The target was 6-hydroxymethyl-7,8-dihydropterin pyrophosphokinase from Methanomassiliicoccus.

Target sequence: MDFPEWEPYYDRIVSELRLSVQDDEASARRLLQLSKGKTICDPDCLQCLIGERVTVLGDGPNLESDLRRHAPQGTVLAADGATSKLMHEVGMVPDVIVTDLDGEVEDQICANAQGSVAVILAHGDNLDRIERYVPWFSGMITPTTQSRPINGMFNFGGFTDGDRAVMLARHFGATRIDLIGFDMDNPRPKAGRNIDVKRQKLRIARELIWDLNPAGVDLRVLR

Starting minibinder sequence: SRREYLIQPFEIKALMLLRRADSYLEKVLKTGDEEDIEFFKELFKNQSEESIKVLEKVLEKIKNA

Backbone model:
Amino acid sequence: MDFPEWEPYYDRIVSELRLSVQDDEASARRLLQLSKGKTICDPDCLQCLIGERVTVLGDGPNLESDLRRHAPQGTVLAADGATSKLMHEVGMVPDVIVTDLDGEVEDQICANAQGSVAVILAHGDNLDRIERYVPWFSGMITPTTQSRPINGMFNFGGFTDGDRAVMLARHFGATRIDLIGFDMDNPRPKAGRNIDVKRQKLRIARELIWDLNPAGVDLRVLR
Amino acid sequence: SRREYLIQPFEIKALMLLRRADSYLEKVLKTGDEEDIEFFKELFKNQSEESIKVLEKVLEKIKNA
């Protein structure tokens, strides 16, 4: 999704969750600075990597067992902590990591060194993690912002890593998307999270993944 | 160069396939389980097919550059 189409959704999310656009933009500028001298996977690069069939791995509670039943097909996008589970359960790295640098970032850095493209989101709440971890990404990265894109910073739409991965696949022309580890009713616990905010984020993700899904995109949850 | 940039997605996919082959052989040789063997064969087949598709897109972009 291009930013003009995404902007109304961004404005609504900012309002509902009381996000700071100024903090989003500050984190984006910092990610851009730290991306200097890195190898960038731009939209032309992503277009080559992302095929018509995509598997998106979410970090739901059944991810490990479902990975053993369903060999990921097509281009493999791993959201959040799903990179770690793919590496430990299957012994592979994803084609693309979709991350805001929350969770087990060391595995993401390792996967990136092995060829996974890291699509890294800057937002107002992760400036400290950007500063801490981005210098260690030695492979290809795609710097993204939650807000309006600037030169060298992209925005393909989406909010959480899971919905951003689905929207990334759609943006680059996926017509079949298999979801593994997506359980919107029973998410994996995270310490220190506000339950009301978590429910709001899940409602937003559900809208972006399913309600916004174009008629030409076959979206399947694999269990 | 521009050409070197355009081929990077395929080079990366090819290196990832080689690494995946090493990981599969190590895991399969450890267990010897027929179910694990068939799973990893399917996974390797799918990833090989995707690498060819990436090559085709890279070649198309080089042709049109």
């Amino acid at each position: 999704m291009d930013f003009p189409e995404w902007e109304p959704y961004y404005d609504r999310i900012v309002s509902e969750l009381r996000l700071s656009v100024q903090d989003d933009e500050a984190s984006a500028r910092r990610l851009l600075q730290l991306s200097k001298g890195k190898t960038i996977c731009d939209p032309d690069c992503l277009q080559c990597l992302i095929g018509e069939r995509v598997t998106v791995l979410g970090d739901g509670p059944n991810l490990e067992s479902d990975l053993r039943r369903h060999a990921p097909q097509g281009t493999v996008l791993a959201a959040d902590g799903a990179t770690s589970k793919l590496m430990h359960e299957v012994g592979m790295v994803p084609d693309v990591i979709v991350t805001d640098l929350d969770g087990e970032v060391e595995d993401q850095i390792c996967a990136n060194a092995q060829g996974s493209v890291a699509v890294i989101l800057a937002h107002g709440d992760n400036l400290d993690r950007i500063e801490r971890y981005v210098p260690w990404f030695s492979g290809m990265i795609t710097p993204t912002t939650q807000s309006r894109p600037i030169n060298g910073m992209f925005n393909f739409g989406g909010f959480t890593d899971g919905d951003r991965a689905v929207m990334l696949a759609r943006h680059f022309g996926a017509t079949r998307i298999d979801l593994i580890g997506f359980d919107m009713d029973n998410p994996r616990p995270k310490a220190g999270r506000n339950i009301d905010v978590k429910r709001q984020k899940l409602r937003i993700a559900r809208e972006l993944i399913w309600d916004l899904n174009p008629a030409g995109v076959d979206l399947r949850v694999l269990r | 160069s521009r050409r070197e940039y355009l081929i990077q997605p395929f080079e990366i996919k090819a290196l990832m396939l080689l690494r995946r082959a090493d990981s599969y052989l190590e895991k399969v040789l450890k267990t010897g389980d027929e179910e694990d063997i068939e799973f990893f064969k399917e996974l390797f087949k799918n990833q090989s097919e995707e690498s060819i598709k990436v090559l085709e897109k890279v070649l198309e972009k080089i042709k049109n550059a």

All structures and binding outcomes described here were predicted from computed models, and none was measured.

The Lys27Arg/Lys57Leu form of the binder was predicted to grip the target less tightly than the starting design. Lys27 had hydrogen-bonded to the backbone of target Glu89, although it lay near the like-charged target Arg68. Lys57 had rested against target Cys48 and hydrogen-bonded to the backbone of target Gln47 and Ile50, which a leucine side chain cannot do. The variant could not be placed reliably on the target, leaving the cause uncertain, and the starting sequence remained the working design.

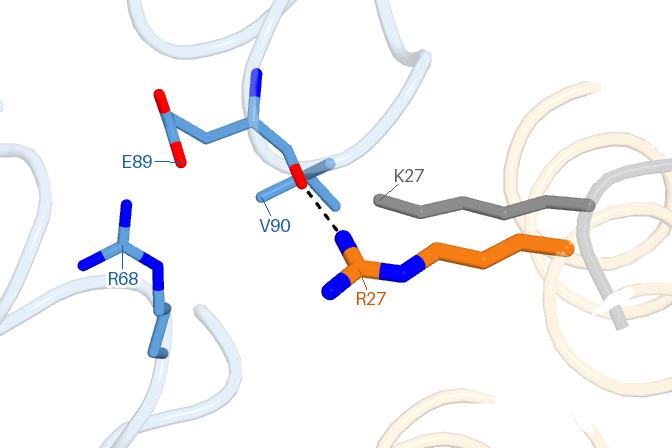
Lys27Arg is shown with target Arg68, Glu89 and Val90, with the old side chain in gray, the new one in orange and target residues in blue. Only one of the repeated predictions is pictured each time, with dashes for its possible hydrogen bonds; the description keeps to bonds found in a majority of the models.

The Phe39Tyr variant was computed to bind much more strongly. In the binder's second helix, Phe39 had packed against target Leu67, Arg68, Ala71 and Val90. Tyrosine kept most of this packing and added a hydrogen bond to the Leu67 backbone, suggesting that the site suited an aromatic ring tipped with a hydroxyl. Elsewhere, binder Asn46 gained a bond to the backbone of target Gly74, while binder Lys27 lost both its bond to target Glu89 and its proximity to Arg68. This variant became the working design.

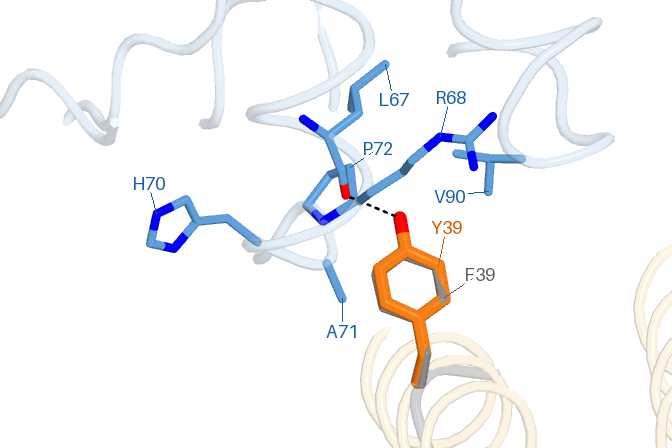
Phe39Tyr is shown with target Leu67, Arg68, Ala71 and Val90.

With Gln8Met, Arg20Ile and Glu50His, the binder was expected to grip the target far worse than the working design. Gln8 had only grazed target Thr39 and Met140, and Glu50 had rested on target Gly74. Arg20 had packed against target Met92 and hydrogen-bonded to the backbone of target Val93. No dependable model of the complex emerged, so the loss could not be traced to one substitution, and all three were dropped.

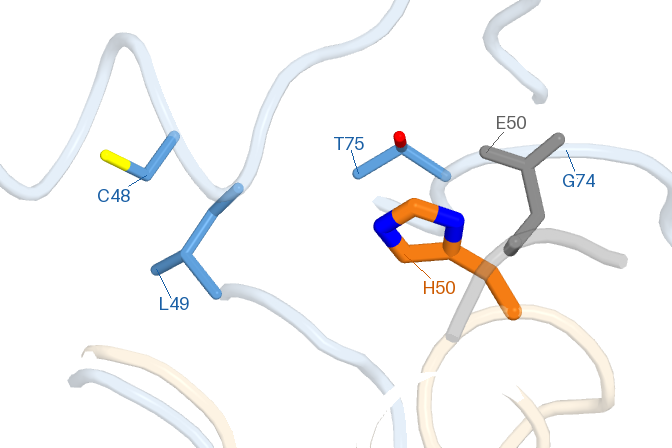
Glu50His is shown with target Cys48, Leu49, Gly74 and Thr75.

When Tyr5Arg, Phe40Tyr and Glu42Phe were introduced together, predicted binding went down sharply. Tyr5, in the first helix, had hydrogen-bonded to Ile40 and Asp42 in a target loop. Glu42 had packed against target Ala71 and hydrogen-bonded to target Gln73, whereas Phe40 had scarcely reached target Val90. Disturbing polar contacts on both helices may have been costly, but the variant's position on the target was too uncertain to tell. The working design was unchanged.

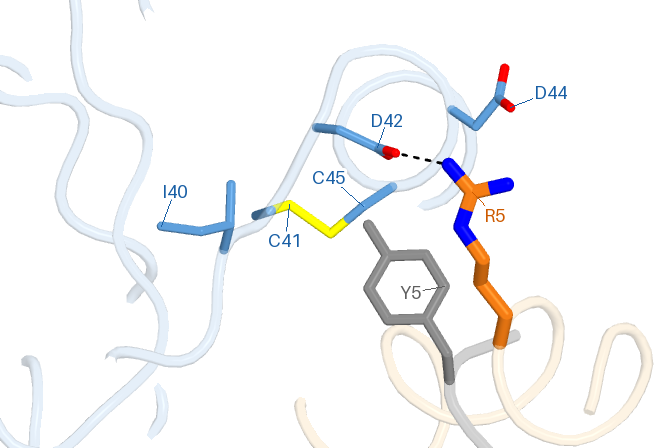
Tyr5Arg is shown with target Ile40, Asp42, Asp44 and Cys45.

The Ile12Thr/Asn46Ser form was predicted to grip the target more tightly. Thr12 still lay against target Gly115 but lacked the isoleucine's contact with target Met140. Ser46, like the asparagine, packed against target Gln73 and hydrogen-bonded to the Gly74 backbone. Nearby, binder Gln47 gained a bond to that same backbone and binder Tyr39 reached target His70, although some contacts elsewhere were lost. Smaller side chains may have let the helices settle differently. Both substitutions were carried forward, their separate effects unresolved.

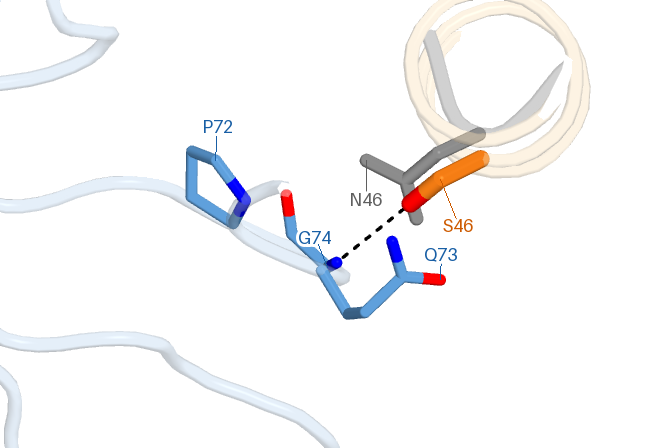
Asn46Ser is shown with target Pro72, Gln73 and Gly74.

The Met16Arg/Arg20Lys/Glu50Gln variant was expected to bind less strongly. Arg16 exchanged the methionine's packing on target Gly115 for contact with target Val93 and a hydrogen bond to the backbone of target Gln114. Lys20 bonded to the backbone of target Val90 instead of Val93, and Gln50 added a backbone bond to target Leu49. However, binder Tyr5 lost its bonds to the backbone of target Ile40 and Asp42, so the new contacts may have come at the expense of the first helix's seating. The variant was not kept.

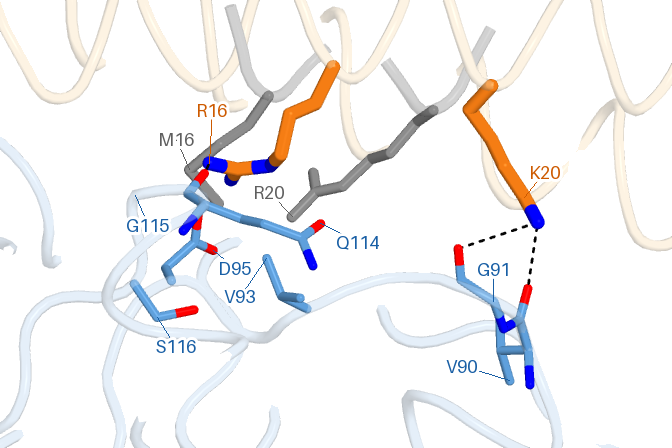
Met16Arg and Arg20Lys are shown with target Val90, Val93, Gln114 and Gly115.

With Tyr39Ile, the binder was predicted to grip the target far worse. Tyrosine had hydrogen-bonded to the backbone of target Leu67 and packed against that residue, Arg68, His70, Ala71 and Val90, whereas isoleucine made no lasting contact. Binder Ser46 also lost its bond to target Gly74. Hydrophobicity alone thus seemed insufficient at position 39, probably because a short, branched side chain could not reach the surface covered by the ring. The working design retained Tyr39.

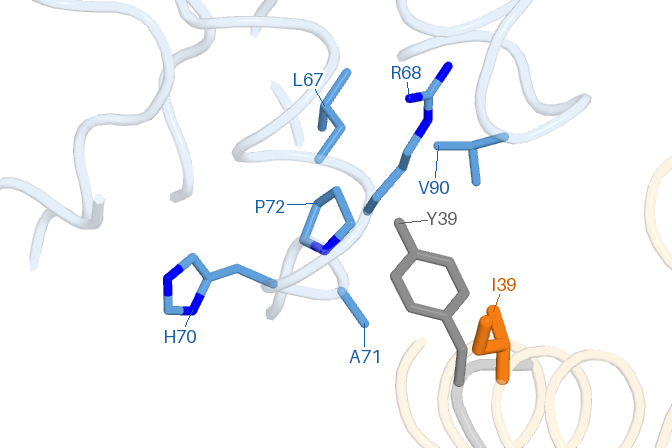
Tyr39Ile is shown with target Leu67, Arg68, His70, Ala71 and Val90.

On combining Pro9Ala, Arg20Leu and Lys61Arg, computed binding went up. Ala9 gave up the proline's packing on target Cys45 and Leu49, and Leu20 lost the bond to target Val93 and only brushed Met92. Arg61 preserved the lysine's salt bridge to target Asp44 and its packing on Cys48. Elsewhere, binder Asp36 formed a salt bridge with target Arg68, against which binder Phe40 now packed. The substituted residues' own contacts did not explain the gain, though replacing proline may have steadied the first helix. All three substitutions entered the working design.

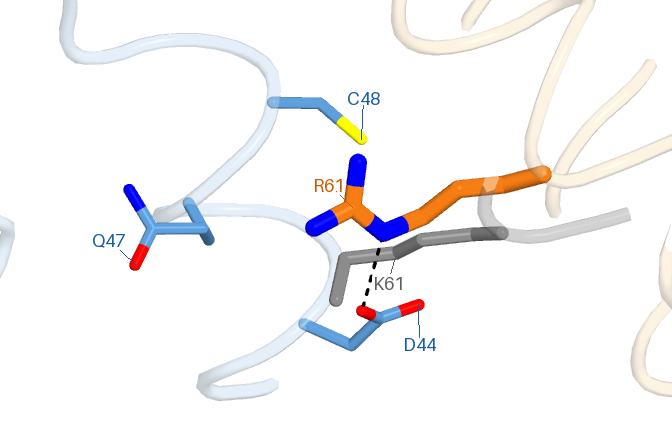
Lys61Arg is shown with target Asp44, Gln47 and Cys48.

The Leu20Lys/Lys45Glu/Glu50Gln form was expected to grip the target more tightly. Lys20 made a salt bridge to target Asp95, while binder Lys13 left that aspartate to pack against target Leu49 and hydrogen-bond to the Gly115 backbone. Gln50 packed against target Gly74 and Thr75 but lacked the glutamate's hydrogen bond to Thr75. Position 45 made no sustained contact with either side chain. The rearranged lysines offered a plausible explanation, although Lys20 and Gln50 had also appeared, alongside Arg16, in a variant predicted to be weaker. The present variant became the working design.

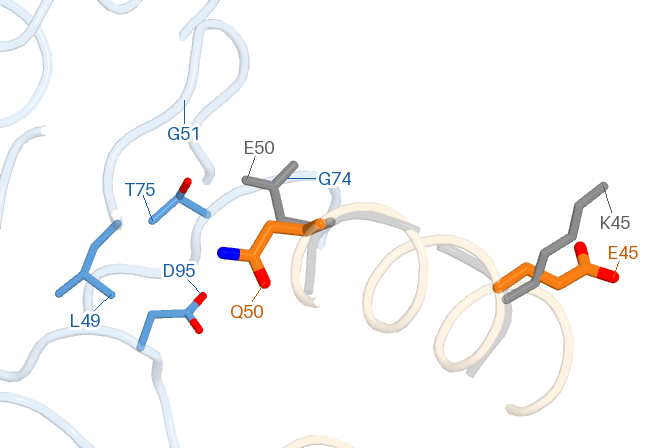
Glu50Gln and Lys45Glu are shown with target Leu49, Gly74, Thr75 and Asp95.

The Met16Arg variant, now carrying that substitution alone, was predicted to bind much less strongly. Arginine lay against target Gly115 as methionine had, so its own contact did not account for the drop. Along the same helix, Lys13 returned from target Leu49 to Asp95, Tyr5 lost target Thr39, and Arg2 lost its salt bridge to target Asp42. Both Arg16 variants had therefore disturbed the start of this helix, suggesting that a large, charged residue fitted poorly here. Met16 was kept.

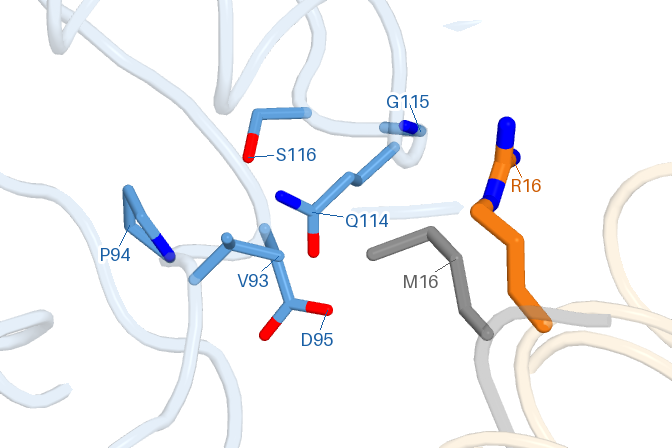
Met16Arg is shown with target Val93, Asp95, Gln114 and Gly115.

With Arg2Lys, Ser46Tyr and Lys57Ile, the binder's predicted grip was far worse. Arg2 had formed salt bridges with target Asp42 and Asp44, and Lys57 had packed against target Cys48. Ser46 had hydrogen-bonded to target Gln73 and to the backbone of Pro72 and Gly74, a close fit that tyrosine might have crowded. This remained conjecture, because no trustworthy bound arrangement was obtained. The working design stayed as it was.

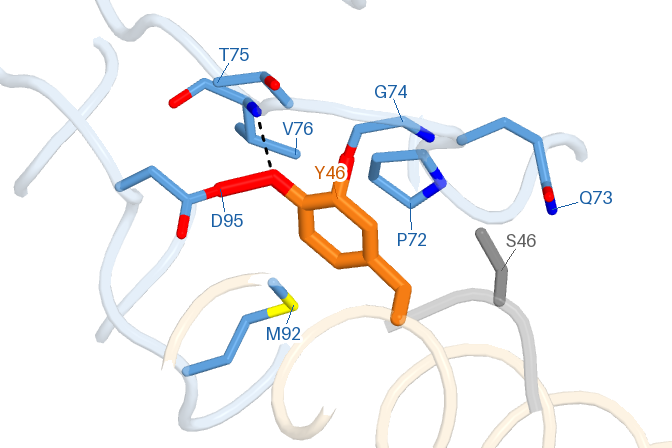
Ser46Tyr is shown with target Pro72, Gln73 and Gly74.

After the Tyr5His, Lys27Glu and Gln47Asp substitutions, modelled binding fell steeply. Tyr5 had packed against target Thr39 and Met140 and hydrogen-bonded to the Ile40 backbone, whereas histidine only skimmed this region. Binder Gln47 had bonded to the backbone of target Pro72 and Gly74 and packed against Met92. Aspartate lost these contacts and placed a negative charge near target Asp95. Position 27 was peripheral before and after, making the other two substitutions the likelier causes. None was adopted.

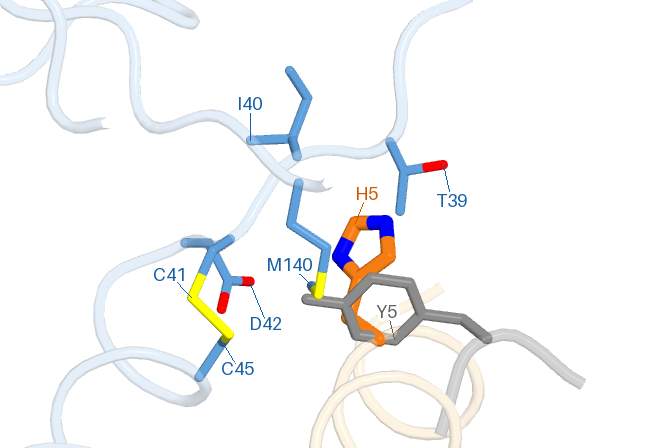
Tyr5His is shown with target Thr39, Ile40, Asp42 and Met140.

The Thr12Ile/Lys13Phe/Asp36Glu form was predicted to grip the target about as tightly as the working design. Ile12 regained contact with target Met140, and Glu36 maintained the salt bridge to target Arg68. Phe13 packed against target Cys45, Leu49, Val117 and Met140, but lacked the lysine's hydrogen bond to the Gly115 backbone. The added nonpolar packing may simply have offset that loss. With no clear advantage, the variant was not carried forward.

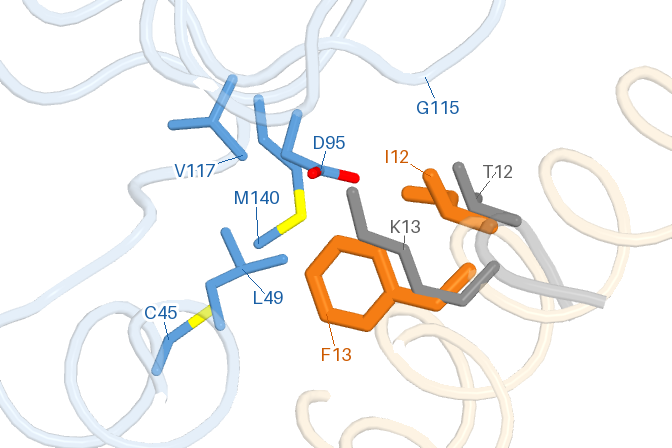
Lys13Phe and Thr12Ile are shown with target Cys45, Leu49, Gly115, Val117 and Met140.

The Asp36Lys/Leu43Ile/Gln47His variant was expected to bind much less strongly. Reversing the charge at position 36 removed the salt bridge to target Arg68. His47 made only glancing contact with target Gly74 and Asp95, without the glutamine's backbone hydrogen bonds. Ile43 packed against target Ala71, Pro72 and Met92 just as leucine had, which pointed to the lost polar contacts as the likelier cause. The working design was retained.

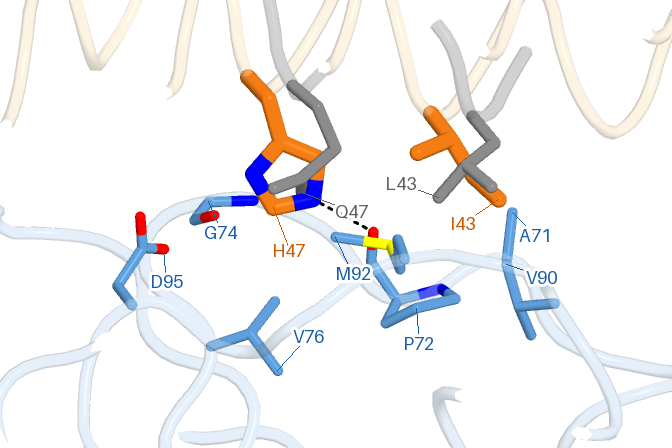
Leu43Ile and Gln47His are shown with target Ala71, Pro72, Gly74, Met92 and Asp95.

With Tyr5Lys, Met16Leu and Tyr39Val, the binder was computed to grip the target far worse. The substitutions removed the tyrosines that had bonded to the backbone of target Ile40 and Leu67, along with the methionine lying on target Gly115. The complex could not be modelled with confidence, so individual effects were unknown, though the result agreed with the earlier loss from isoleucine at position 39. The variant was discarded.

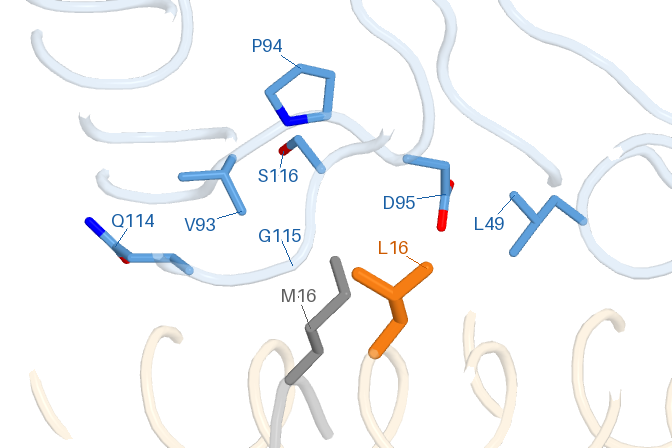
Met16Leu is shown with target Val93, Asp95, Gln114 and Gly115.

The best design overall was the working design established by Leu20Lys/Lys45Glu/Glu50Gln. Relative to the start, it carried Pro9Ala, Ile12Thr, Arg20Lys, Phe39Tyr, Lys45Glu, Asn46Ser, Glu50Gln and Lys61Arg. Its interface was modelled with confidence, and it was predicted to bind far more strongly than the starting design.

Final sequence: SRREYLIQAFETKALMLLRKADSYLEKVLKTGDEEDIEYFKELFESQSEQSIKVLEKVLERIKNA

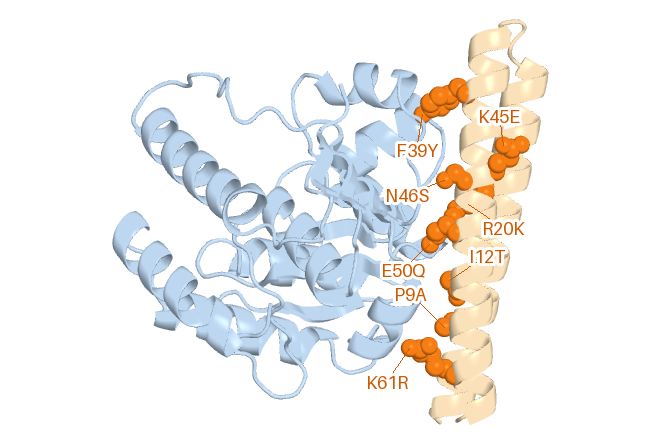
The final complex is shown with the target in pale blue, the binder in pale orange and the side chains that differ from the start as orange spheres.

The predictions most clearly favored tyrosine at binder position 39, with its ring against target Arg68 and Ala71 and a hydrogen bond to the Leu67 backbone. They also supported methionine over arginine at position 16, beside target Gly115. Only these two positions were varied in isolation.

The grouped substitutions suggested that the target's Pro72–Gly74 loop suited neutral hydrogen-bonding residues, namely binder Ser46 and Gln47, with an aliphatic residue at position 43 against target Ala71 and Met92. Tyrosine was favored at position 5, beside target Thr39, Ile40 and Met140, while position 13 appeared to accept lysine or phenylalanine. The best model matched the target's charges, with binder Arg2 and Arg61 at target Asp44, Lys20 at target Asp95 and an acidic residue at position 36 opposite target Arg68. The predictions argued against short, branched residues at position 39 and arginine at position 16 and, less directly, against bulk at position 46, loss of Tyr5 or Gln47, and like charges facing target Arg68 or Asp95.